A binder must pay for every polar group it takes out of water, and this site on the DUF3253 domain-containing protein from Azohydromonas mixed valines, alanines and prolines with charged and amide side chains. The problem for a nanobody (VHH) was to cover the nonpolar patches on these helices and loops while accommodating their polar neighbours. All structures and binding effects described here were computed, and only experiments could confirm them.

Target sequence: MTPDPPPADDVACAIERALLDLLAARDASASVCPSEVARQLWPAAWREHLSDVRAVARVLAVQGRVTVTQRGRVLDPQAPWRGALRLALGGRDNRVA

Starting nanobody: EVQLVESGGGLVQAGGSLRLSCAASGFTVSSYRMTWYRQAPGKEREWVAAINPDGSTHYADSVKGRFTISRDNSKNTVYLQMNSLKPEDTAVYYCNVALVVSLARLYSYWGQGTQVTVSS

Predicted starting complex, target first:
Amino acid sequence: MTPDPPPADDVACAIERALLDLLAARDASASVCPSEVARQLWPAAWREHLSDVRAVARVLAVQGRVTVTQRGRVLDPQAPWRGALRLALGGRDNRVA
Amino acid sequence: EVQLVESGGGLVQAGGSLRLSCAASGFTVSSYRMTWYRQAPGKEREWVAAINPDGSTHYADSVKGRFTISRDNSKNTVYLQMNSLKPEDTAVYYCNVALVVSLARLYSYWGQGTQVTVSS
Repeated sequence: MTPDPPPADDVACAIERALLDLLAARDASASVCPSEVARQLWPAAWREHLSDVRAVARVLAVQGRVTVTQRGRVLDPQAPWRGALRLALGGRDNRVA
Repeated sequence: EVQLVESGGGLVQAGGSLRLSCAASGFTVSSYRMTWYRQAPGKEREWVAAINPDGSTHYADSVKGRFTISRDNSKNTVYLQMNSLKPEDTAVYYCNVALVVSLARLYSYWGQGTQVTVSS
């Protein structure tokens, strides 16, 4: 877990809503990057909120609600993330019963 | 209060199988992402397999097709079935849980580990 301070609860809630709404408005295979979420909420200050979006995305990924990928590989939500990421809707994918 | 206790490690010949168990207390395993990691001497800890609350599973490329993560909610236990073991699988295996405490914050807890040694 990165030691950056977490966003305030109201900011985190806005991010969760914006991210899930963006993903729900697209095809099931669609993805967004963290900057798309930040730009929607803070068009003039989006760079300052990228760490907030990543913190919320990490929680959603741990809960299985979002999948985080980089260059087609699924990333561990508990590892440090470096570089550009894609966020997609998560779902039940139980290949072994 | 959160406790993870791994067991089932041991010495096995290449091509053999082992089943690791992670008995959890202080939380319900089906409510949180449960992950197996491993660490060989002199190497960094490596992600191996994970099971999410919705039951979806993910595996490191090095273990796909050989290892299976599962859970038994009635026993509050997570398993790692390891088949076709190779000497490269030799490591201490750790169970991990990520406890979500807010929309943007989580805590990570680790067990003590169980040694797996695969002889050639």

Numbering ran sequentially along each chain, without an antibody scheme. In the starting model, CDR3 lay against target helices around A12 and V59, CDR1 and CDR2 approached target V62 to G64, and the framework met target D76. This design was the first reference. A script chose the mutations, and each candidate was built from and compared with the reference, the best design so far.

## Candidate 1: T35I/A104W

Binder T35 in CDR1 only grazed target Q78, while A104 in CDR3 rested on target P7 and A55. With T35I/A104W, predicted affinity decreased sharply. No reliable bound arrangement emerged. Tryptophan may have been too large for the alanine's space, although T35I could also have contributed.

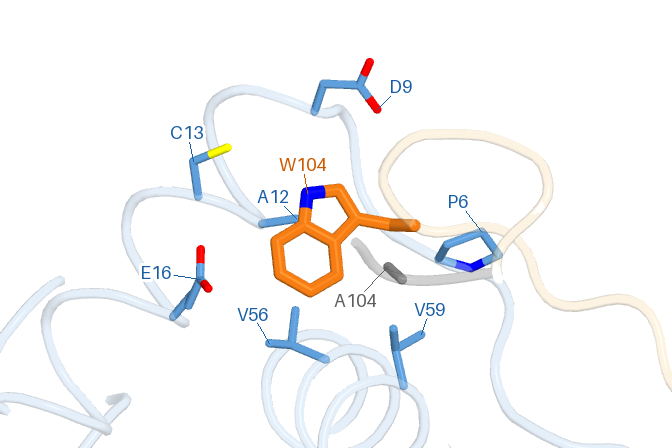
A104W is shown near target P6, A12, V56 and V59, with the old side chain gray, the new one orange and target residues blue. In every panel, a dashed line is a polar contact in that particular model; some don't hold up in repeat predictions, and the text doesn't count them.

## Candidate 2: N96D/S102K

N96D/S102K put charges into CDR3, where N96 hydrogen-bonded to target Q78 and S102 brushed target V59. The pair was predicted to impair binding severely, and the complex could not be modelled with confidence. Aspartate lacks asparagine's hydrogen-bond donor and is costly to bury, which offered one possible explanation.

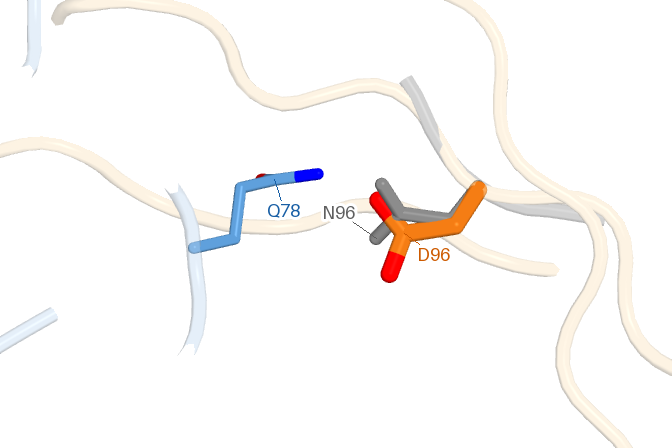
N96D is shown beside target Q78, overlaid on the reference pose.

## Candidate 3: V97P/L106Q

In CDR3, V97 scarcely reached target Q78, whereas L106 lay across target R58, V59 and V62. V97P/L106Q was expected to hurt greatly, and left the nanobody's placement uncertain. Proline may have distorted the loop, and glutamine probably made a poor cover for the target valines.

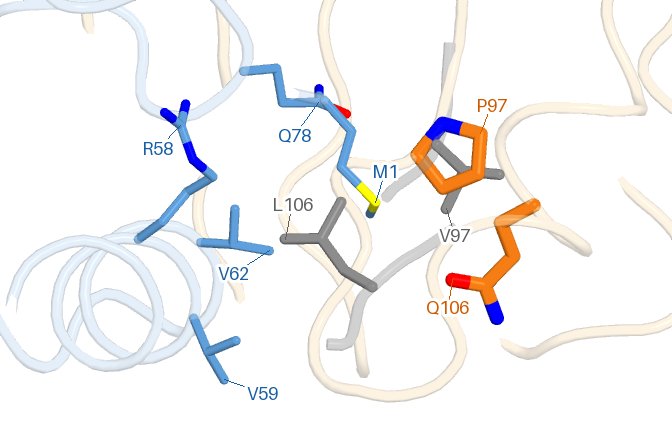
L106Q and V97P are overlaid on the reference pose near target R58, V59, V62 and Q78.

## Candidate 4: P53K/G55E

P53K/G55E altered CDR2, where P53 contacted target Q63 and G55 lightly touched target R92. A large decrease in predicted affinity followed, with no dependable model of the complex. Proline and glycine often set the shape of a turn, so replacing both may have disturbed this one.

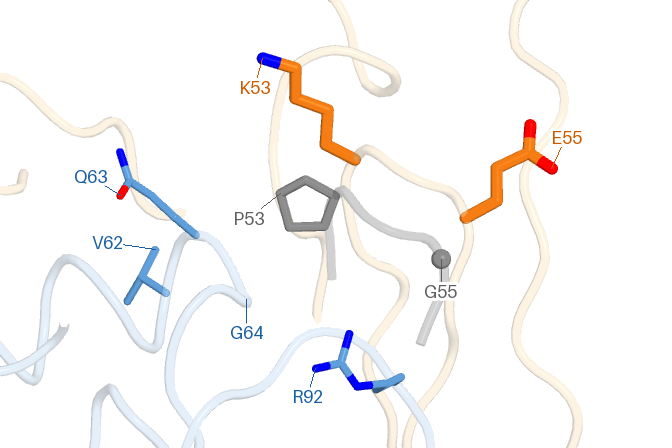
P53K and G55E appear with target V62, Q63, G64 and R92.

## Candidate 5: D54W/L106F

Binder D54 made a backbone hydrogen bond with target R92, and L106 covered target R58, V59 and V62. D54W/L106F was predicted to improve binding and became the reference.

W54 now lay on target G64, while F106 kept the leucine's partners and added target Q78. Other contacts shifted: binder Y59 gained a backbone hydrogen bond to target N94, and binder D61 lost its salt bridge to target R73. Flat rings plausibly suited both the glycine backbone and the valine patch, but their contributions could not be separated.

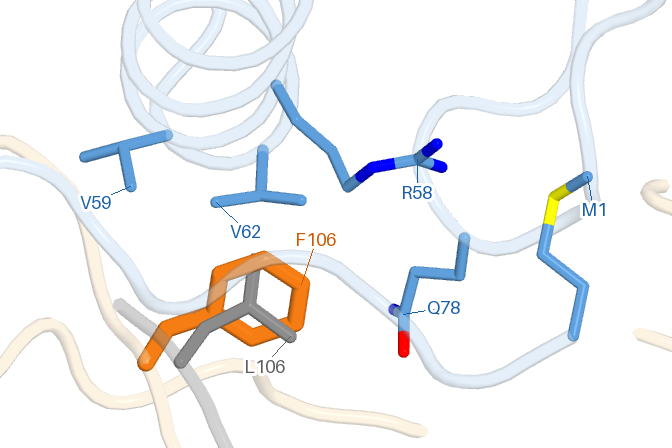
L106F is shown with target R58, V59, V62 and Q78.

## Candidate 6: H58L/A104T

Binder H58 touched target G91 and N94 and hydrogen-bonded to the backbone of target R92; binder A104 sat on target P7. Predicted affinity increased with H58L/A104T, and both mutations were carried forward.

T104 still met target P7, but L58 had no persistent partner. Binder W47 gained contact with target V74, while binder Y59 lost its recent hydrogen bond and F106 lost contact with target V59. The interface may have settled differently, but these contacts did not clearly explain the gain.

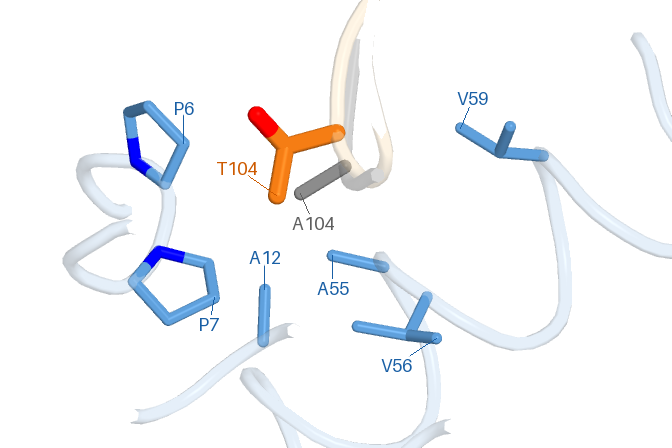
A104T appears among target P6, P7, A55 and V59.

## Candidate 7: R33Y/W54F/N96K/R105Y

Binder R33 contacted target Q63 and G64, W54 lay on target G64, N96 bonded to target Q78, and R105 skimmed target V59. Replacing all four was expected to hurt substantially.

Yet Y33 met target V62, P77 and Q78 and hydrogen-bonded to target D76, while the other mutated positions kept their partners. The contacts left the result unexplained, though partly burying the charge of K96 might have been costly.

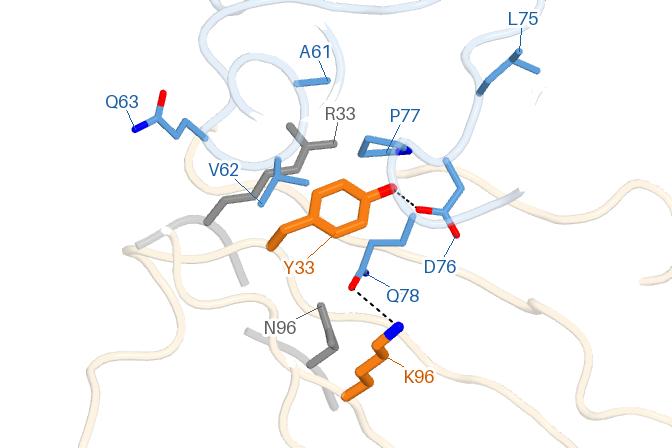
R33Y and N96K are shown with target V62, D76, P77 and Q78.

## Candidate 8: R105Y/F106P

R105Y/F106P changed a residue that grazed target V59 and its neighbour, whose ring covered target R58, V62 and Q78. Predicted affinity decreased steeply, and no trustworthy complex was obtained. Proline removed the ring and restricted the backbone, either of which could have unsettled CDR3.

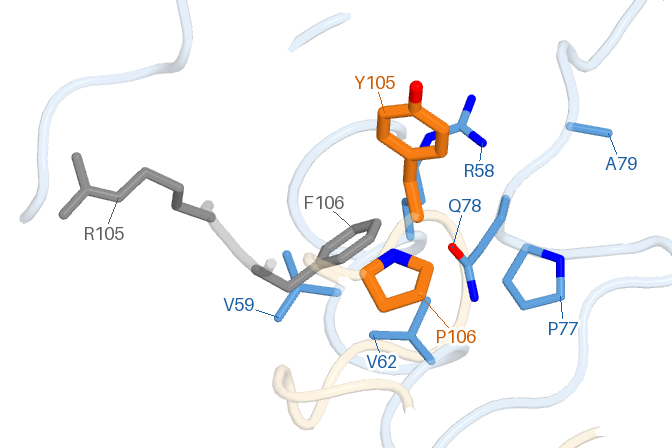
F106P and R105Y are overlaid on the reference pose beside target R58, V59, V62 and Q78.

## Candidate 9: R33Q/W54D/F106E/S108T

Binder R33 touched target Q63 and shared target G64 with W54. F106 covered target R58, V62 and Q78, and S108 hydrogen-bonded to that glutamine. Together, the mutations were predicted to impair binding.

Q33 bonded to the backbone of target A61, and E106 formed a salt bridge with target R58, but D54 and T108 made only marginal contact. The new polar interactions apparently did not repay the loss of aromatic packing and the serine's hydrogen bond.

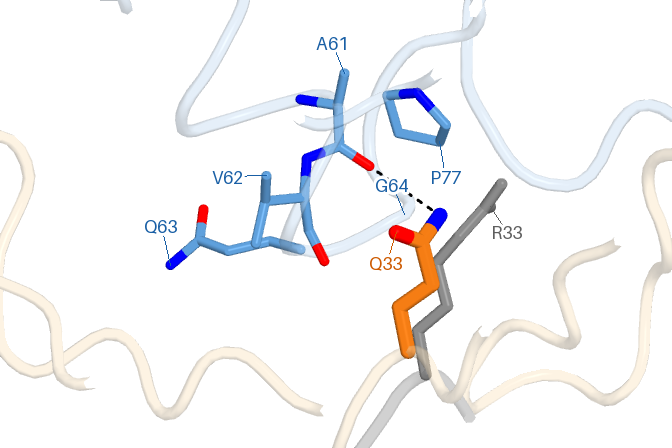
R33Q appears with target A61, V62, Q63, G64 and P77.

## Candidate 10: R33S/V100T/L103I/F106D

Besides R33 and F106, which flanked target V62 through their contacts, this candidate changed V100, on target V59 and Q63, and L103, on target A12 and C13. The set was expected to hurt badly, and its bound geometry was unresolved. Making positions 100 and 106 more polar probably spoiled the match to the target's valine-rich helix.

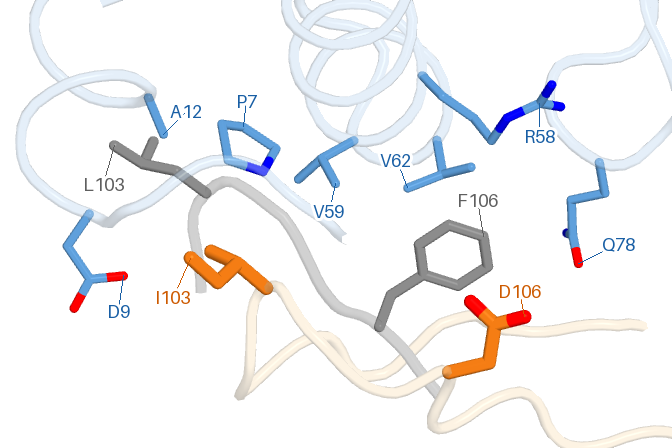
L103I and F106D are overlaid on the reference pose near target A12, R58, V59 and V62.

## Candidate 11: R105M/Y107N

Binder R105 only brushed target V59, and Y107 had no lasting target contact. R105M/Y107N left predicted affinity essentially unchanged, so the reference was retained. The replacements were equally uninvolved, suggesting that even CDR3 positions could tolerate new chemistry when they lay outside the main contact surface.

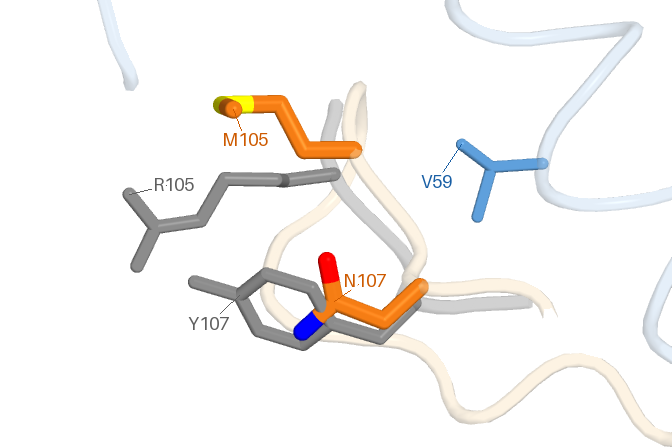
R105M and Y107N are shown with target V59.

## Candidate 12: Y32H/R33K/L103Y/Y107N

Binder Y32 and Y107 lacked stable partners, R33 met target Q63 and G64, and L103 rested on target A12 and C13. This combination was expected to help, and all four mutations entered the reference.

K33 hydrogen-bonded to the backbone of target A61 and lay against target V62 and Q63. Y103 kept the leucine's contacts and extended to target D9 and E16, while H32 and N107 remained disengaged. Lysine may have suited a carbonyl near the helix end, and tyrosine a nonpolar patch with acidic edges, but neither was tested alone.

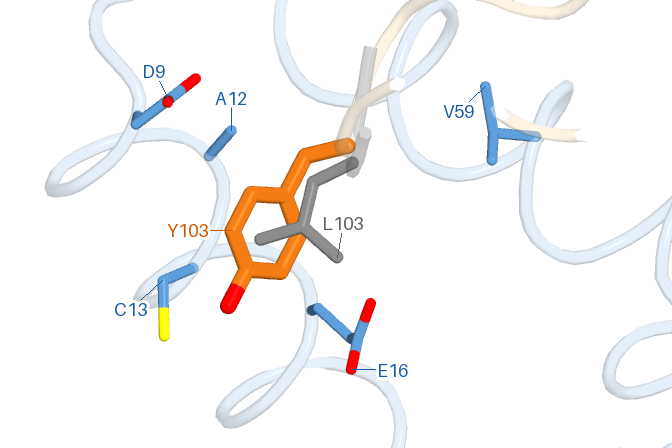
L103Y appears beside target D9, A12, C13 and E16.

## Candidate 13: K33Q/Y103L/R105S/F106E

Binder K33 bonded to target A61, Y103 stretched between target D9 and E16, R105 grazed target V59, and F106 covered target R58, V62 and Q78. Their replacement caused a large decrease in predicted affinity. No convincing pose remained, perhaps because two aromatic contacts and the lysine's charge disappeared together.

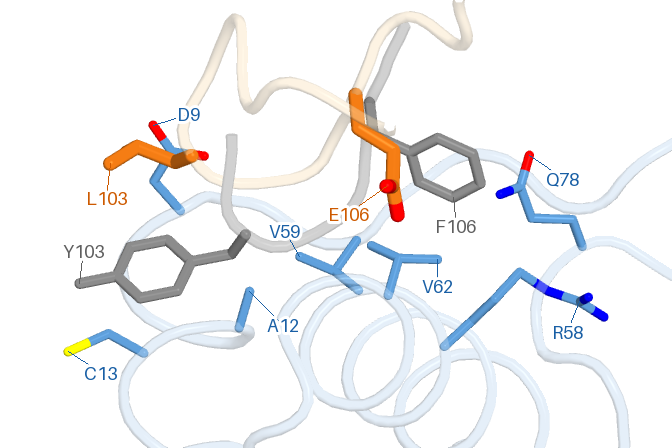
Y103L and F106E are overlaid on the reference pose with target D9, A12, R58 and V62.

## Candidate 14: P53S/S102F

Binder P53 and S102 made only glancing contact with target Q63 and V59, respectively. P53S/S102F was predicted to impair binding. F102 reached target D9, S53 had no regular partner, and binder K33 lost contact with target V62. A phenyl ring offers little to a carboxylate, and serine may also have loosened CDR2.

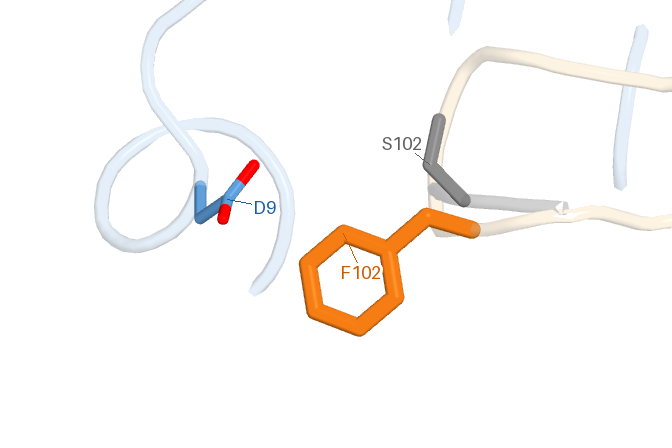
S102F is shown beside target D9.

## Candidate 15: L58Y/S108T

In this reference, binder L58 touched target N94, and S108 hydrogen-bonded to target Q78. Predicted affinity decreased with L58Y/S108T.

T108 preserved the bond, and Y58 added one to the backbone of target G91. However, binder W47 lost its hydrogen bond to the backbone of target V74, and W54 lost contact with target G91. The larger tyrosine may have gained its interaction at its neighbours' expense.

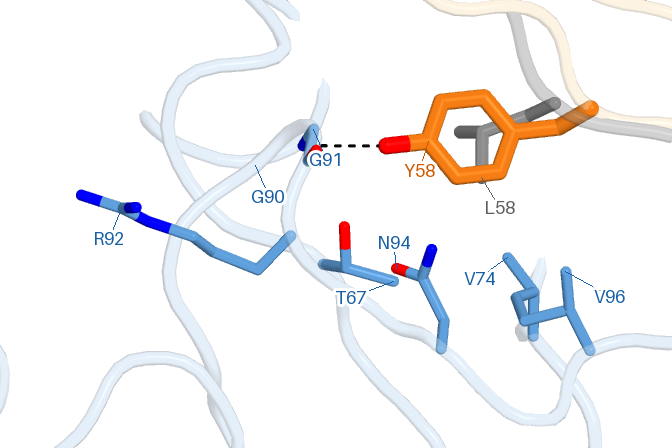
L58Y appears with target V74, G91, R92 and N94.

## Candidate 16: K33Y/T57D/L58H/S102D

Binder K33 bonded to the backbone of target A61, L58 rested on target N94, and T57 and S102 skimmed target N94 and V59, respectively. Changing these four was expected to hurt.

Y33 spread over target V62, Q63, G64 and P77 without the lysine's hydrogen bond. H58 met target V74, whose backbone bond to binder W47 was lost. Binder N52 and D61 gained polar interactions with target G90 and R73, but these apparently did not compensate.

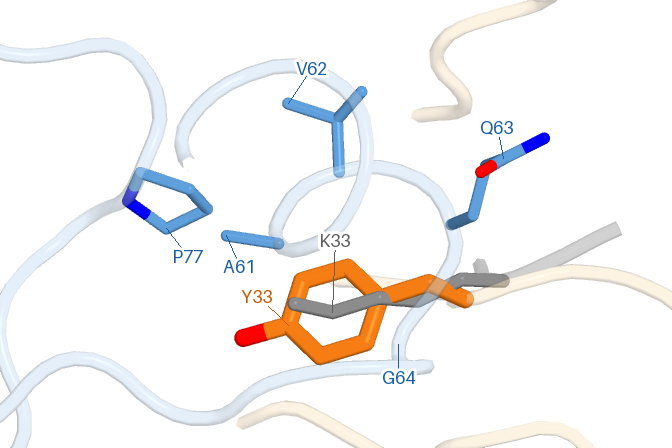
K33Y is shown among target A61, V62, Q63, G64 and P77.

## Candidate 17: K33D/S108N

K33D/S108N replaced the binder's hydrogen-bond partner for the target A61 backbone and one of its partners for target Q78. It was predicted to impair binding greatly, and the nanobody could not be placed reliably. Aspartate cannot ordinarily donate to a carbonyl, a plausible cause, although the longer side chain at 108 may also have mattered.

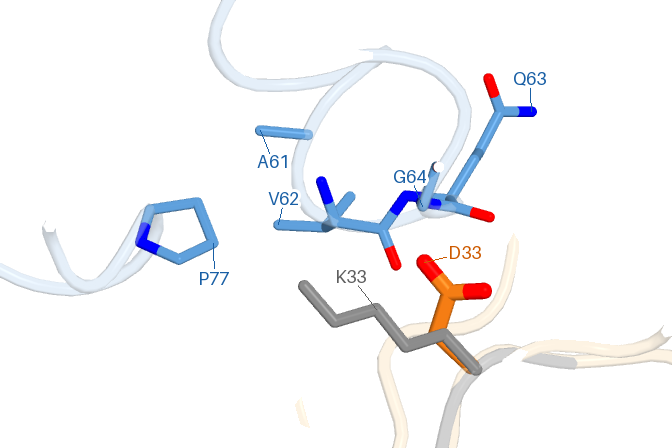
K33D is overlaid on the reference pose near target A61, V62 and Q63.

## Candidate 18: T57Y/L58Y/V100T/R105M

Binder T57 grazed target N94, L58 rested on it, V100 contacted target V59 and Q63, and R105 brushed target V59. With these mutations, predicted affinity decreased.

T100 gained a hydrogen bond to target Q63, while Y57 and M105 stayed peripheral. Y58 lay on target V74, and binder W47 again lost its bond there. That recurring loss suggested that rings at position 58 interfered with the framework contact.

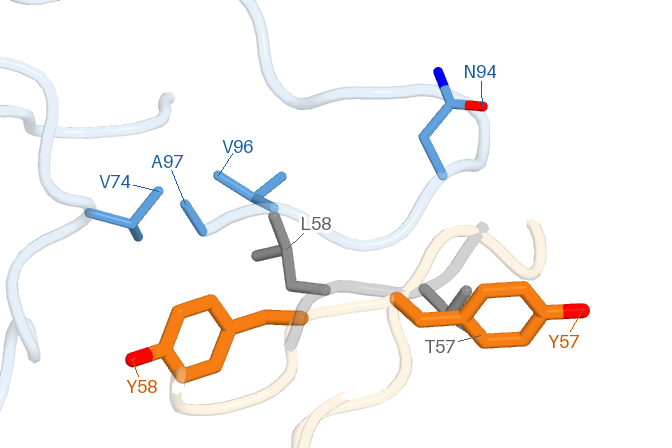
L58Y and T57Y appear with target V74, N94, V96 and A97.

## Candidate 19: S56R/N96A/T104S/F106W

Binder S56 touched target G91, N96 bonded to target Q78, T104 sat on target P7 and A55, and F106 covered target R58, V62 and Q78. The four mutations were expected to hurt severely.

R56 and W106 broadened their contacts, but A96 lost the hydrogen bond, S104 hardly reached the target, and binder W54 parted from target G64 and G91. These losses probably outweighed the added surface.

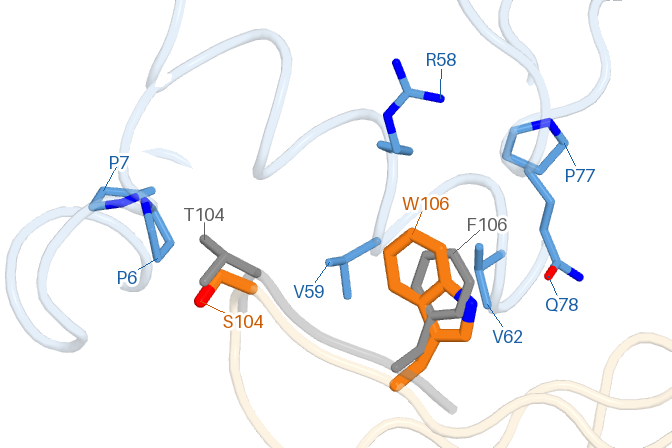
F106W and T104S are shown with target P7, R58, V59, V62 and Q78.

## The resulting design

Candidate 12 was the best overall, with a confidently modelled interface and far higher predicted affinity than the start. It carried Y32H/R33K/D54W/H58L/L103Y/A104T/L106F/Y107N.

Final sequence: EVQLVESGGGLVQAGGSLRLSCAASGFTVSSHKMTWYRQAPGKEREWVAAINPWGSTLYADSVKGRFTISRDNSKNTVYLQMNSLKPEDTAVYYCNVALVVSYTRFNSYWGQGTQVTVSS

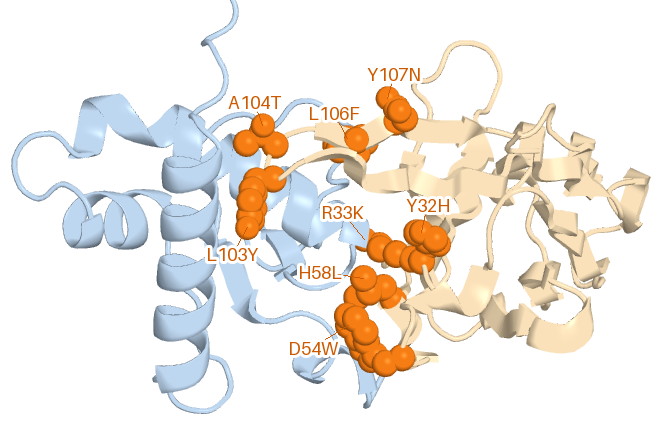
The whole final complex is shown with the target pale blue, the binder pale orange and side chains that differ from the start as orange spheres.

Because mutations always came in groups, preferences at single positions remained inferences. The predictions favored a CDR3 that covered the target helices: phenylalanine at 106 against target R58 and V62, tyrosine at 103 between target D9 and E16, and compact A98, V100 and T104 alongside. Neutral N96 and S108 supplied hydrogen bonds to target Q78.

Outside CDR3, they favored lysine at 33 for the target A61 backbone, tryptophan at 54 over target G64, and leucine at 58, with framework Y37 and W47 bonded to target D76 and V74. Binder positions 105 and 107 appeared tolerant.

The predictions argued against combinations that placed polar residues or proline at binder position 106, replaced N96 or P53, removed the positive charge at 33, or put rings at 58 or 104. An extra hydrogen bond or salt bridge was generally a poor exchange for established packing and backbone contacts.